Tuning an antibody Fv against an immunoglobulin domain-containing protein

The target is an immunoglobulin domain-containing protein from Pomacentridae, the damselfishes, possibly just one domain of it.

Target sequence: SLHLPQFLLQPSVLLQLLDGNAGLLNSNLGLHTGMEGENITVTCSFSVSGHRKFFCREKCEEGNILIETTEDAAENGRYSIKYEDKPFPSDNYLHVSIKQLKKSDSGWYRCALDRSFLPSSSWDFEIAVKEGEFLSFFLCF

Starting antibody Fv: VH: EVQLQESGPSLVKPSQTLSLTCSVTGVSITRNDLNWIRKFPGNKFEYMGYISHNGKTKYNPSLKSRISFTRDTSKNQFYLKLNSVTTEDTATYYCAILSEMIWGAGTTVTVSS VL: DVVMTQSPVSLPVSLGDQASISCRSSQSLVDSDGDTFLHWFLQKPGQSPKLLIYKASNRYSGVPDRFSGSGSGTDFTFKISRVEAEDLGVYFCFQTLVTPVTFGGGTKLEIK

The predicted pose of the binder on its target:
């Protein structure tokens, strides 16, 4: 129907559908906006279990891995991971976080579960960091 | 401890349907993708396909019109049906959880009149 | 489908010899993260496959260090530094990067 629900007309959902990523929807969580100085958490949902968890800037290769762990929780500086292995029939969740966002944190990220002998299961997403308009306004004048 | 055990007939006549059961203990089939693989005489392995932890199936295109997978989550069992068998379907059939590289012991099926 | 070509078909050895088995794939087995999804297993008569080497070069838990794997891309080698009687059987390479999973034709390791 041309009468889309209000949720489907939200800019972030419509933008994902229009930017030509239709063939990659299962591997792309879209845009996540946060304010400079705040914390952000992105939740990656997995229908499978995994032992090794990754939070990466762009690809999960040497130099780009922010956190690699076999534990259910880990921190590395401003970055953190929390993994929830939920009872059936729920999905498992990998929560990845960045504390005290900086403008340089804007970019693409990946969360992944290593599945031992099969290719990892992963999601790509983008973080956009915006200035704190209230605080910026006060400090300028 | 995770174990997979295949069961079913050892002899099937041509044109009949082959039905096999994979019984899984030590892990839930609702958390694992389950695979069927067969080994022909002469050491040739063929991947047959899987049923995902969510119950979705994917088959090797070479078998797609003849094969189906189902499961019973309450019994923790995974099933294979292969229609219209010929002598070329004679093989040892394995179920497996490939993400953990866990294989059953296999069951040998001969297709012969 | 990814074609896996394994050689030799038969490898007669004396106990204590080195054994070397080749596996070649029709396309790269490296994923977007740089991992190689080529694995090796041993199957003895009447037994289920026993994984030995995963992701080209990693020994599976409990596998002795006389077993090793190497290679990347499309060319892979499996070696046993000193063959023991318990090593006899048929060795297979296989790939799990691309569905359907595909297997080499096997190499029978046997005593001269």
């Amino acid at each position: 129907s041309l009468h889309l629900p209000q949720f489907l007309l939200q800019p972030s959902v419509l933008l994902q559908l229009l930017d030509g990523n239709a063939g990659l929807l299962n591997s792309n969580l879209g845009l996540h906006t946060g304010m400079e100085g705040e914390n952000i958490t992105v939740t990656c949902s997995f229908s499978v279990s995994g032992h090794r968890k990754f939070f990466c800037r762009e690809k999960c290769e040497e130099g780009n891995i922010l956190i690699e762990t076999t534990e259910d929780a880990a921190e590395n500086g401003r970055y953190s991971i929390k993994y929830e292995d939920k009872p059936f029939p729920s999905d498992n969740y990998l929560h990845v976080s960045i504390k005290q966002l900086k403008k340089s944190d804007s970019g693409w990220y990946r969360c992944a579960l290593d599945r031992s002998f099969l290719p990892s299961s992963s999601w790509d997403f983008e973080i956009a960091v915006k200035e704190g308009e209230f605080l910026s306004f006060f400090l300028c004048f | 401890e995770v174990q997979l055990q295949e069961s079913g007939p050892s002899l099937v006549k041509p044109s009949q349907t082959l039905s096999l059961t994979c019984s899984v203990t030590g892990v839930s089939i609702t958390r694992n993708d389950l695979n069927w693989i067969r080994k022909f005489p002469g050491n040739k392995f063929e991947y047959m396909g899987y049923i995902s932890h969510n119950g979705k199936t994917k088959y090797n295109p070479s078998l797609k019109s003849r094969i189906s997978f189902t499961r019973d989550t309450s019994k923790n069992q995974f099933y294979l049906k292969l229609n219209s068998v010929t002598t070329e379907d004679t093989a040892t059939y394995y179920c497996a959880i490939l993400s953990e590289m866990i294989w059953g012991a296999g069951t040998t099926v001969t297709v012969s009149s | 489908d990814v074609v896996m070509t394994q050689s030799p078909v038969s490898l007669p050895v004396s106990l204590g010899d080195q054994a070397s088995i080749s596996c070649r794939s029709s396309q790269s087995l490296v994923d977007s993260d740089g991992d190689t999804f080529l694995h090796w297993f041993l199957q003895k008569p009447g037994q289920s496959p026993k994984l030995l080497i995963y992701k080209a070069s990693n020994r599976y838990s409990g596998v002795p260090d006389r077993f090793s794997g190497s290679g990347s891309g499309t060319d892979f080698t499996f070696k046993i530094s000193r063959v023991e009687a318990e090593d006899l059987g048929v060795y297979f390479c296989f790939q799990t990067l691309v569905t359907p999973v595909t297997f080499g034709g096997g190499t029978k390791l046997e005593i001269k």

The site consists mostly of target loops, around Ser47 to Gly50, Lys86 to Asp91 and Arg115 to Pro119. Binder residues are marked VH or VL and numbered sequentially along each chain. Every structure and outcome here is computed rather than measured.

1. May I ask whether VH His53Asn in CDR-H2, with VL Thr96Val in CDR-L3, is bad news for binding? No, the prediction is good news, and the pair becomes the current lead. VH Asn53 still touches target Val48, but its hydrogen bond moves from the backbone of target Ser47 to that of Ser49. VL Val96 stays against target Leu118 and, lacking a hydroxyl, loses the bond to the Phe117 backbone. Meanwhile VH Ser99 and Glu100 gain bonds to target Phe117 and Ser116. Neither mutation can be credited alone.

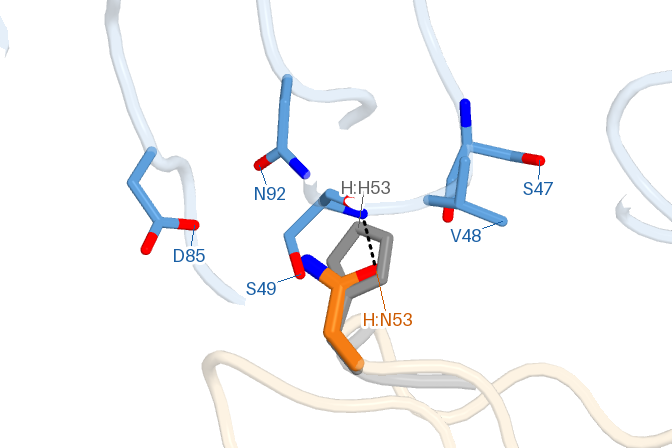
VH His53Asn, with the old binder overlaid on the new pose, shows the old side chain in gray, the new in orange, and target residues including Ser47, Val48 and Ser49 in blue. Each close-up shows one of several predicted models, with close polar atoms joined by dashes; a bond that most other predictions lack is treated as absent in the text.

2. What's the verdict on VL Phe37Pro, in CDR-L1? Unfavourable, with weaker predicted binding. The phenylalanine lies against target Phe117, Leu118 and Pro119. The variant yields no reliable pose, but proline probably cannot cover that hydrophobic stretch.

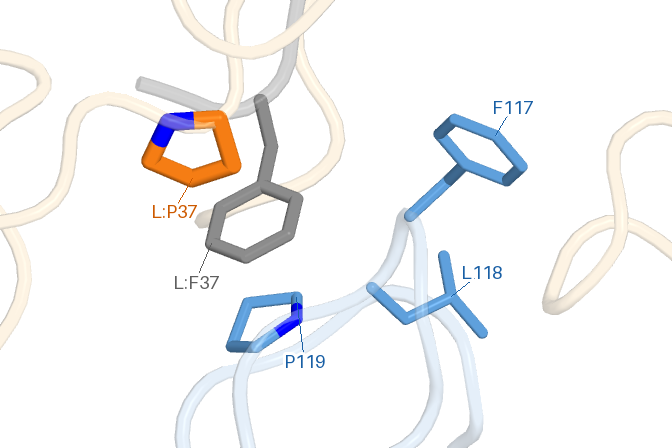
VL Phe37Pro is shown with target Phe117, Leu118 and Pro119.

3. Would VH Asn54Trp in CDR-H2, plus framework VL Tyr54Leu, bind better or worse than the current lead? Far worse, by prediction. The asparagine hydrogen-bonds to the backbone of target Ser90, and the tyrosine rests on target Phe117. Added bulk or the lost ring could be responsible, but there is no trustworthy new pose to consult.

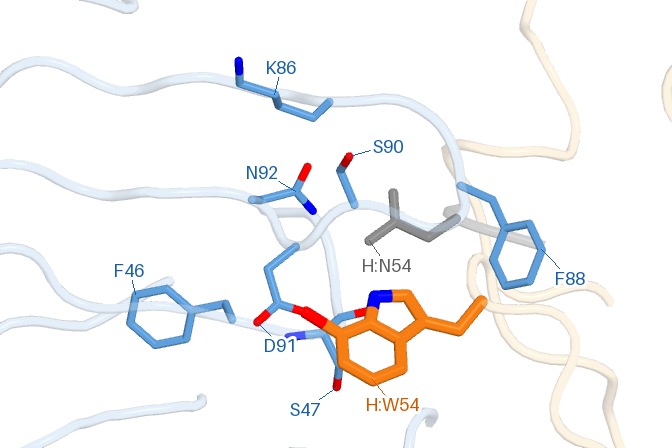
VH Asn54Trp appears near target Phe88, Ser90 and Asn92.

4. After VH Arg31Leu, in CDR-H1, how well does the antibody bind? Less well, the model suggests. The backbone bond to target Ser49 survives, but the salt bridge and packing with target Asp85 vanish. That loss seems to outweigh any relief from removing a positive charge beside target Lys53.

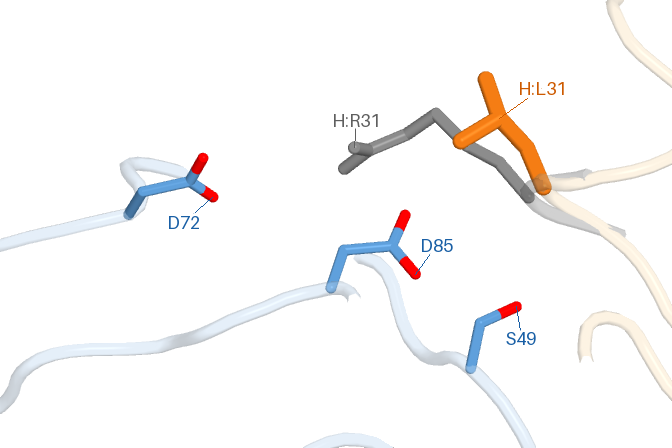
VH Arg31Leu is shown with target Ser49, Asp72 and Asp85.

5. Is VH Asp33Val in CDR-H1, with VL Leu97Gln in CDR-L3, bad news? Yes, predicted binding is far worse. The aspartate sits against target Val48, while the leucine grazes target Asn21, Gly23 and Pro119. With two mutations and no dependable pose, the cause stays open.

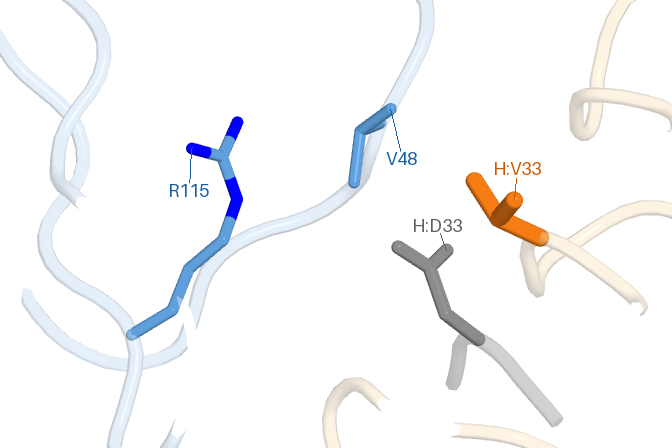
VH Asp33Val appears beside target Val48 and Arg115.

6. How should we judge VL Tyr54Phe, in the framework? Neutral, with computed binding about unchanged. Either ring meets target Phe117, so the hydroxyl looks dispensable. VH Asn53 gains a hydrogen bond to target Asp85, but the current lead stands.

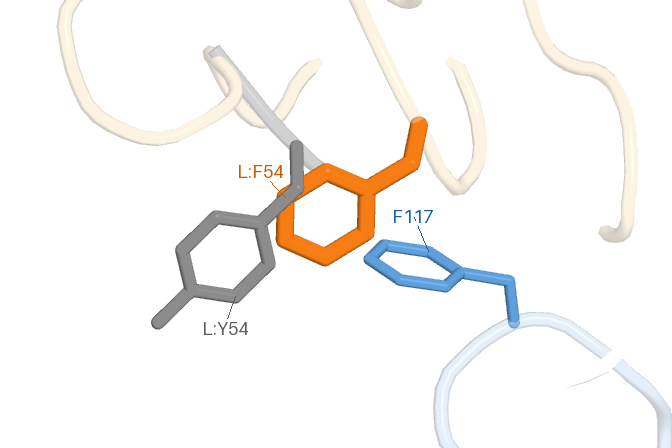
VL Tyr54Phe is shown with target Phe117.

7. Would VL His39Phe, in CDR-L1, bind better or worse? Neither; it is predicted to be about the same. A hydrogen bond to the backbone of target Phe117 gives way to packing against that residue, apparently an even trade. Histidine stays.

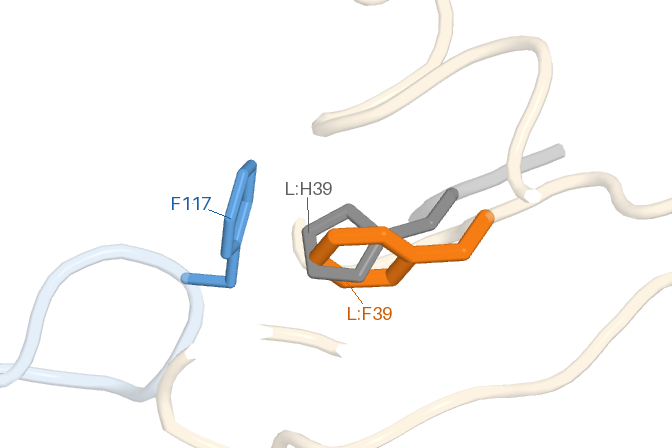
VL His39Phe appears beside target Phe117.

8. After VH Ser99Phe in CDR-H3 and VL Asp33Trp in CDR-L1, how good is binding? Expect about the same, so neither is kept. VH Phe99 adds contact with target Ser49 but loses the backbone bond to Phe117, and VH Glu100 releases target Ser116. VL Trp33 replaces a salt bridge to target Arg110 with packing on Cys60, Arg110, Ala112 and Ser120. Gains and losses may cancel.

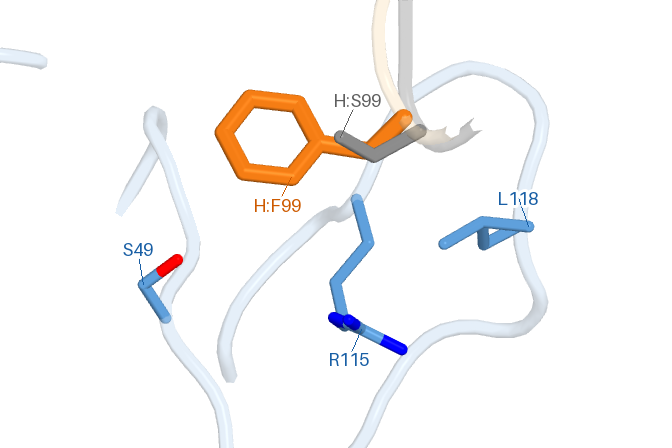
VH Ser99Phe is shown with target Ser49, Arg115 and Leu118.

9. Is VH Ser99Met, in CDR-H3, bad news for binding? No, predicted binding improves, and it joins the current lead. Where serine touches target Arg115 and Leu118, methionine touches Gly50 and Arg115, keeping the backbone bond to Phe117. Its flexible chain may fill this space without disturbing that bond, which the phenylalanine variant loses.

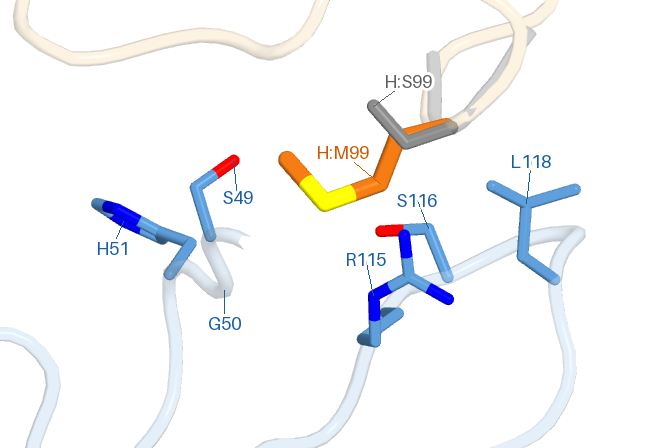
VH Ser99Met appears among target Gly50, His51, Arg115 and Leu118.

10. What's the verdict on VL Asp33Gly, in CDR-L1? Neutral in the prediction, so aspartate stays. Glycine gives up the salt bridge to target Arg110 and makes no lasting contact, suggesting that the bridge is not essential.

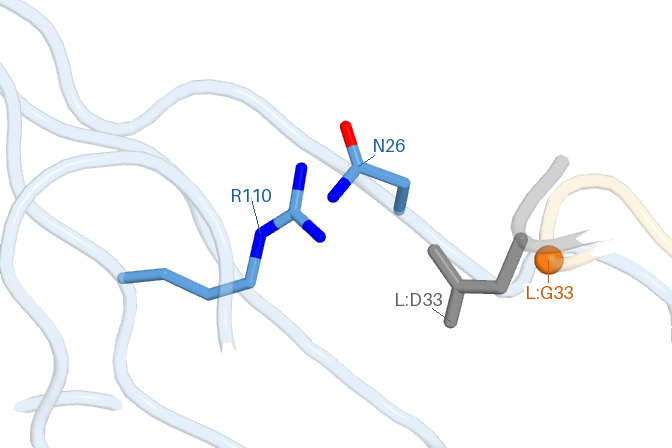
VL Asp33Gly is shown with target Asn26 and Arg110.

11. Would VH Lys58Pro, in CDR-H2, bind better or worse than the current lead? About the same, as modelled, and it is set aside. Neither side chain holds on to the target. VH Asp33 loses packing against target Val48 and Ser49 at no evident cost.

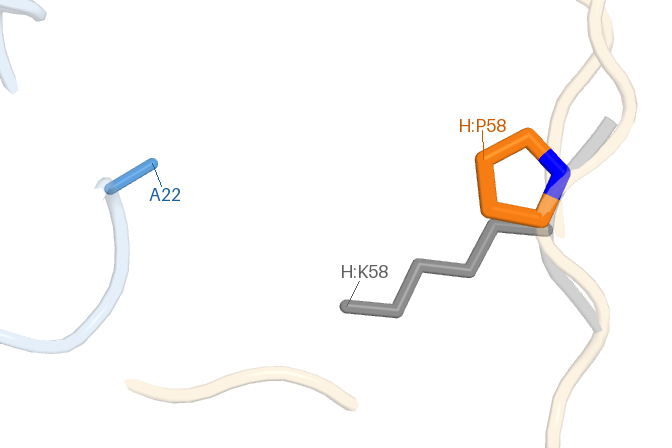
VH Lys58Pro appears with target Ala22.

12. After VH Lys58Asn, at the same position, how well does the antibody bind? Better, by prediction, and this becomes the current lead. Asparagine makes no steady contact either. Elsewhere, VH Arg31 gains packing on target Asp85 and VH Asn32 bonds to target His51, while VH Lys56 loses its salt bridge to target Asp91. Any benefit is presumably indirect.

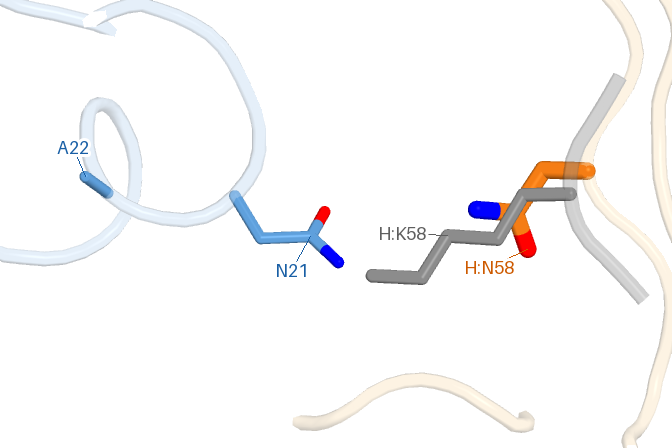
VH Lys58Asn is shown with target Asn21 and Ala22.

13. Does VL Tyr60His, in CDR-L2, spell bad news? No, the prediction is neither good nor bad, and tyrosine stays. Tyrosine leans on target Phe117, whereas the smaller histidine only brushes it, so this contact seems secondary.

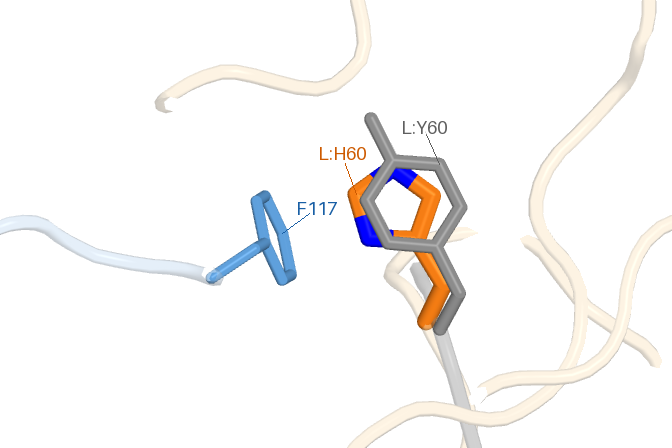
VL Tyr60His appears beside target Phe117.

14. How should we judge VH Ser52Asn in CDR-H2 with VH Glu100His in CDR-H3? Unfavourable, with weaker computed binding. Asparagine turns a glancing contact with target Ser47 into packing and a hydrogen bond, while histidine loses glutamate's bond to target Ser116. CDR-H2 gains polar contacts with target Asp91 and Asn92, but the CDR-H1 gains of round 12 disappear. The blame cannot be assigned to either mutation.

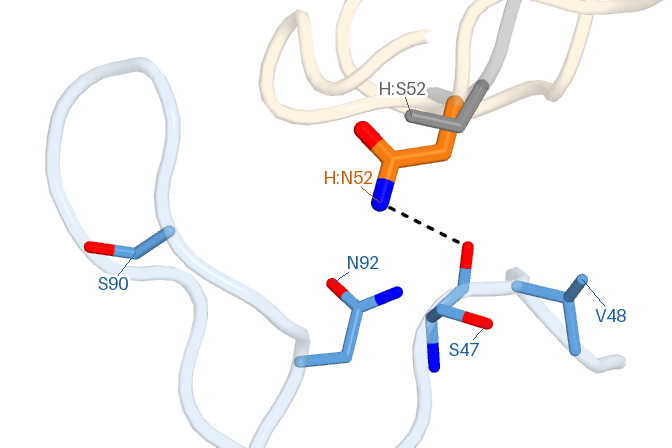
VH Ser52Asn is shown with target Ser47, Val48, Ser90 and Asn92.

15. Would VH Gly55Arg in CDR-H2, plus VL Leu97Phe in CDR-L3, bind better or worse? Worse, the model says. Arginine, like glycine, only skims target Phe88, while phenylalanine firms up leucine's faint contact with target Leu24. Despite other gains, VH Arg31, Asp33 and Glu100 lose contacts with target Asp85, Ser49 and Ser116 respectively, so the added bulk may shift the fit.

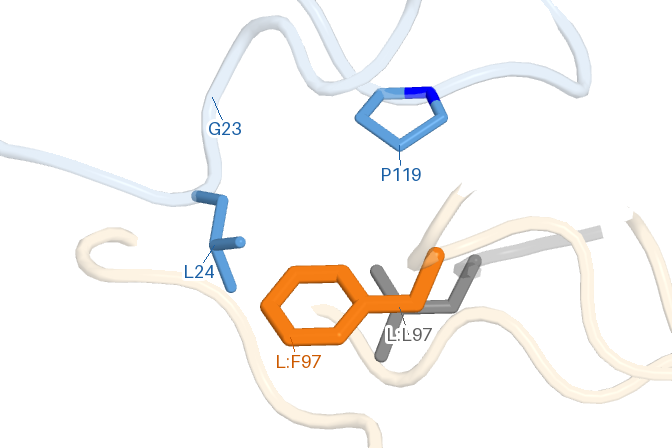
VL Leu97Phe appears with target Gly23, Leu24 and Pro119.

16. After VL Asp33Asn, in CDR-L1, how good is binding? It is expected to be weaker. The salt bridge to target Arg110 fades to a slight touch, and VH Asn32 and Met99 lose target His51. Since glycine is tolerated here on an earlier lead, lost charge alone does not explain this; the wider rearrangement may matter.

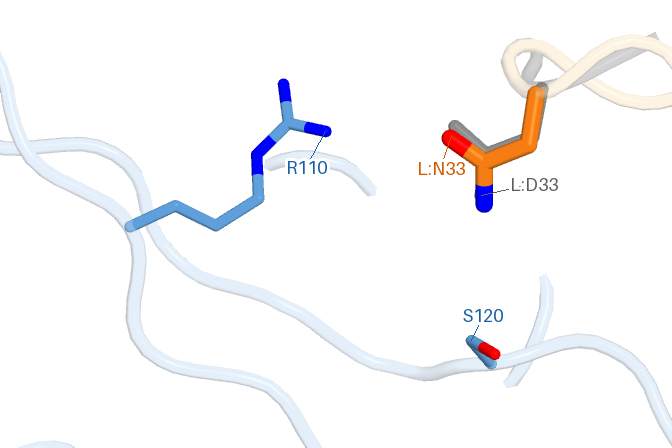
VL Asp33Asn is shown with target Arg110 and Ser120.

17. Is VL Phe37Ile, in CDR-L1, bad news? Yes, predicted binding is far weaker. Isoleucine keeps target Pro119 but loses Phe117 and Leu118. Some contacts form elsewhere, while CDR-H1 loses others with target Ser49, His51 and Asp85. Together with the proline result, this suggests that a broad ring matters here, beyond simple hydrophobicity.

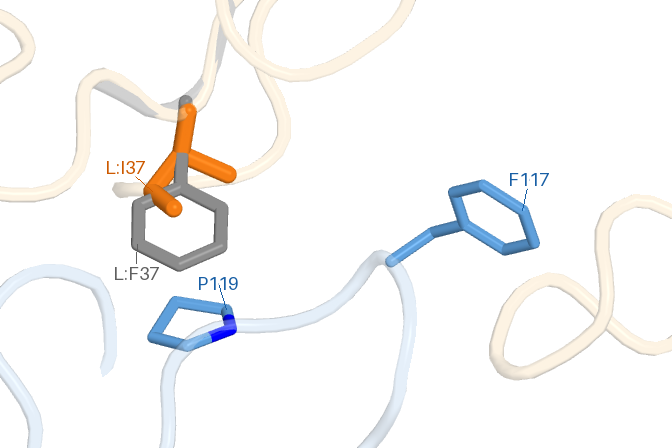
VL Phe37Ile appears with target Phe117 and Pro119, the old binder overlaid on the new pose.

The best design comes from round 12 and carries VH His53Asn, Lys58Asn and Ser99Met with VL Thr96Val. It is predicted to bind far better than the start, with moderate confidence in the interface.

Final sequence: VH: EVQLQESGPSLVKPSQTLSLTCSVTGVSITRNDLNWIRKFPGNKFEYMGYISNNGKTNYNPSLKSRISFTRDTSKNQFYLKLNSVTTEDTATYYCAILMEMIWGAGTTVTVSS VL: DVVMTQSPVSLPVSLGDQASISCRSSQSLVDSDGDTFLHWFLQKPGQSPKLLIYKASNRYSGVPDRFSGSGSGTDFTFKISRVEAEDLGVYFCFQVLVTPVTFGGGTKLEIK

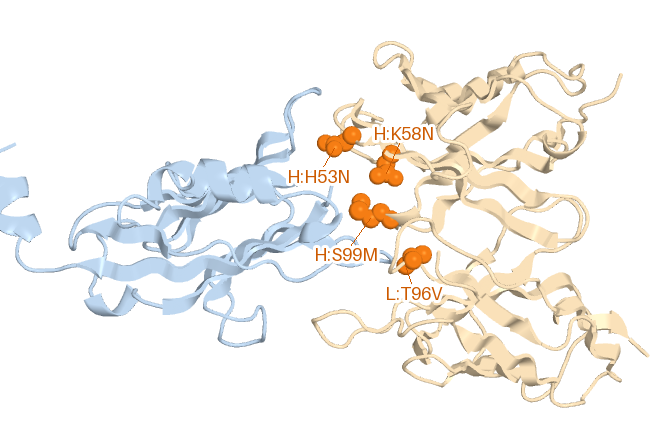
The final complex shows the target in pale blue, the binder in pale orange and the mutated side chains as orange spheres.

So what does this target want? The predictions favor a hydrophobic cradle for target Phe117, Leu118 and Pro119, built around aromatic VL Phe37 and lined by VL Leu51, Tyr54 and Val96 and VH Leu98 and Met101. Beside it, they favor flexible methionine at VH 99, with its backbone bond to target Phe117 intact.

The rest of the modelled interface is more polar. Positive VH Arg31 pairs with target Asp72 and Asp85, negative VH Asp33 pairs with target Arg115, and VH Asn53, Asn54 and Glu100 supply hydrogen bonds, though only VH Arg31 among these is tested alone. Asparagine at VH 58 is favored without steady contact.

The predictions tolerate phenylalanine at VL 39 or 54, histidine at VL 60 and glycine at VL 33. They argue against removing the ring at VL 37, putting leucine at VH 31 or asparagine at VL 33, and accepting new contacts at the edges when established ones are lost in exchange.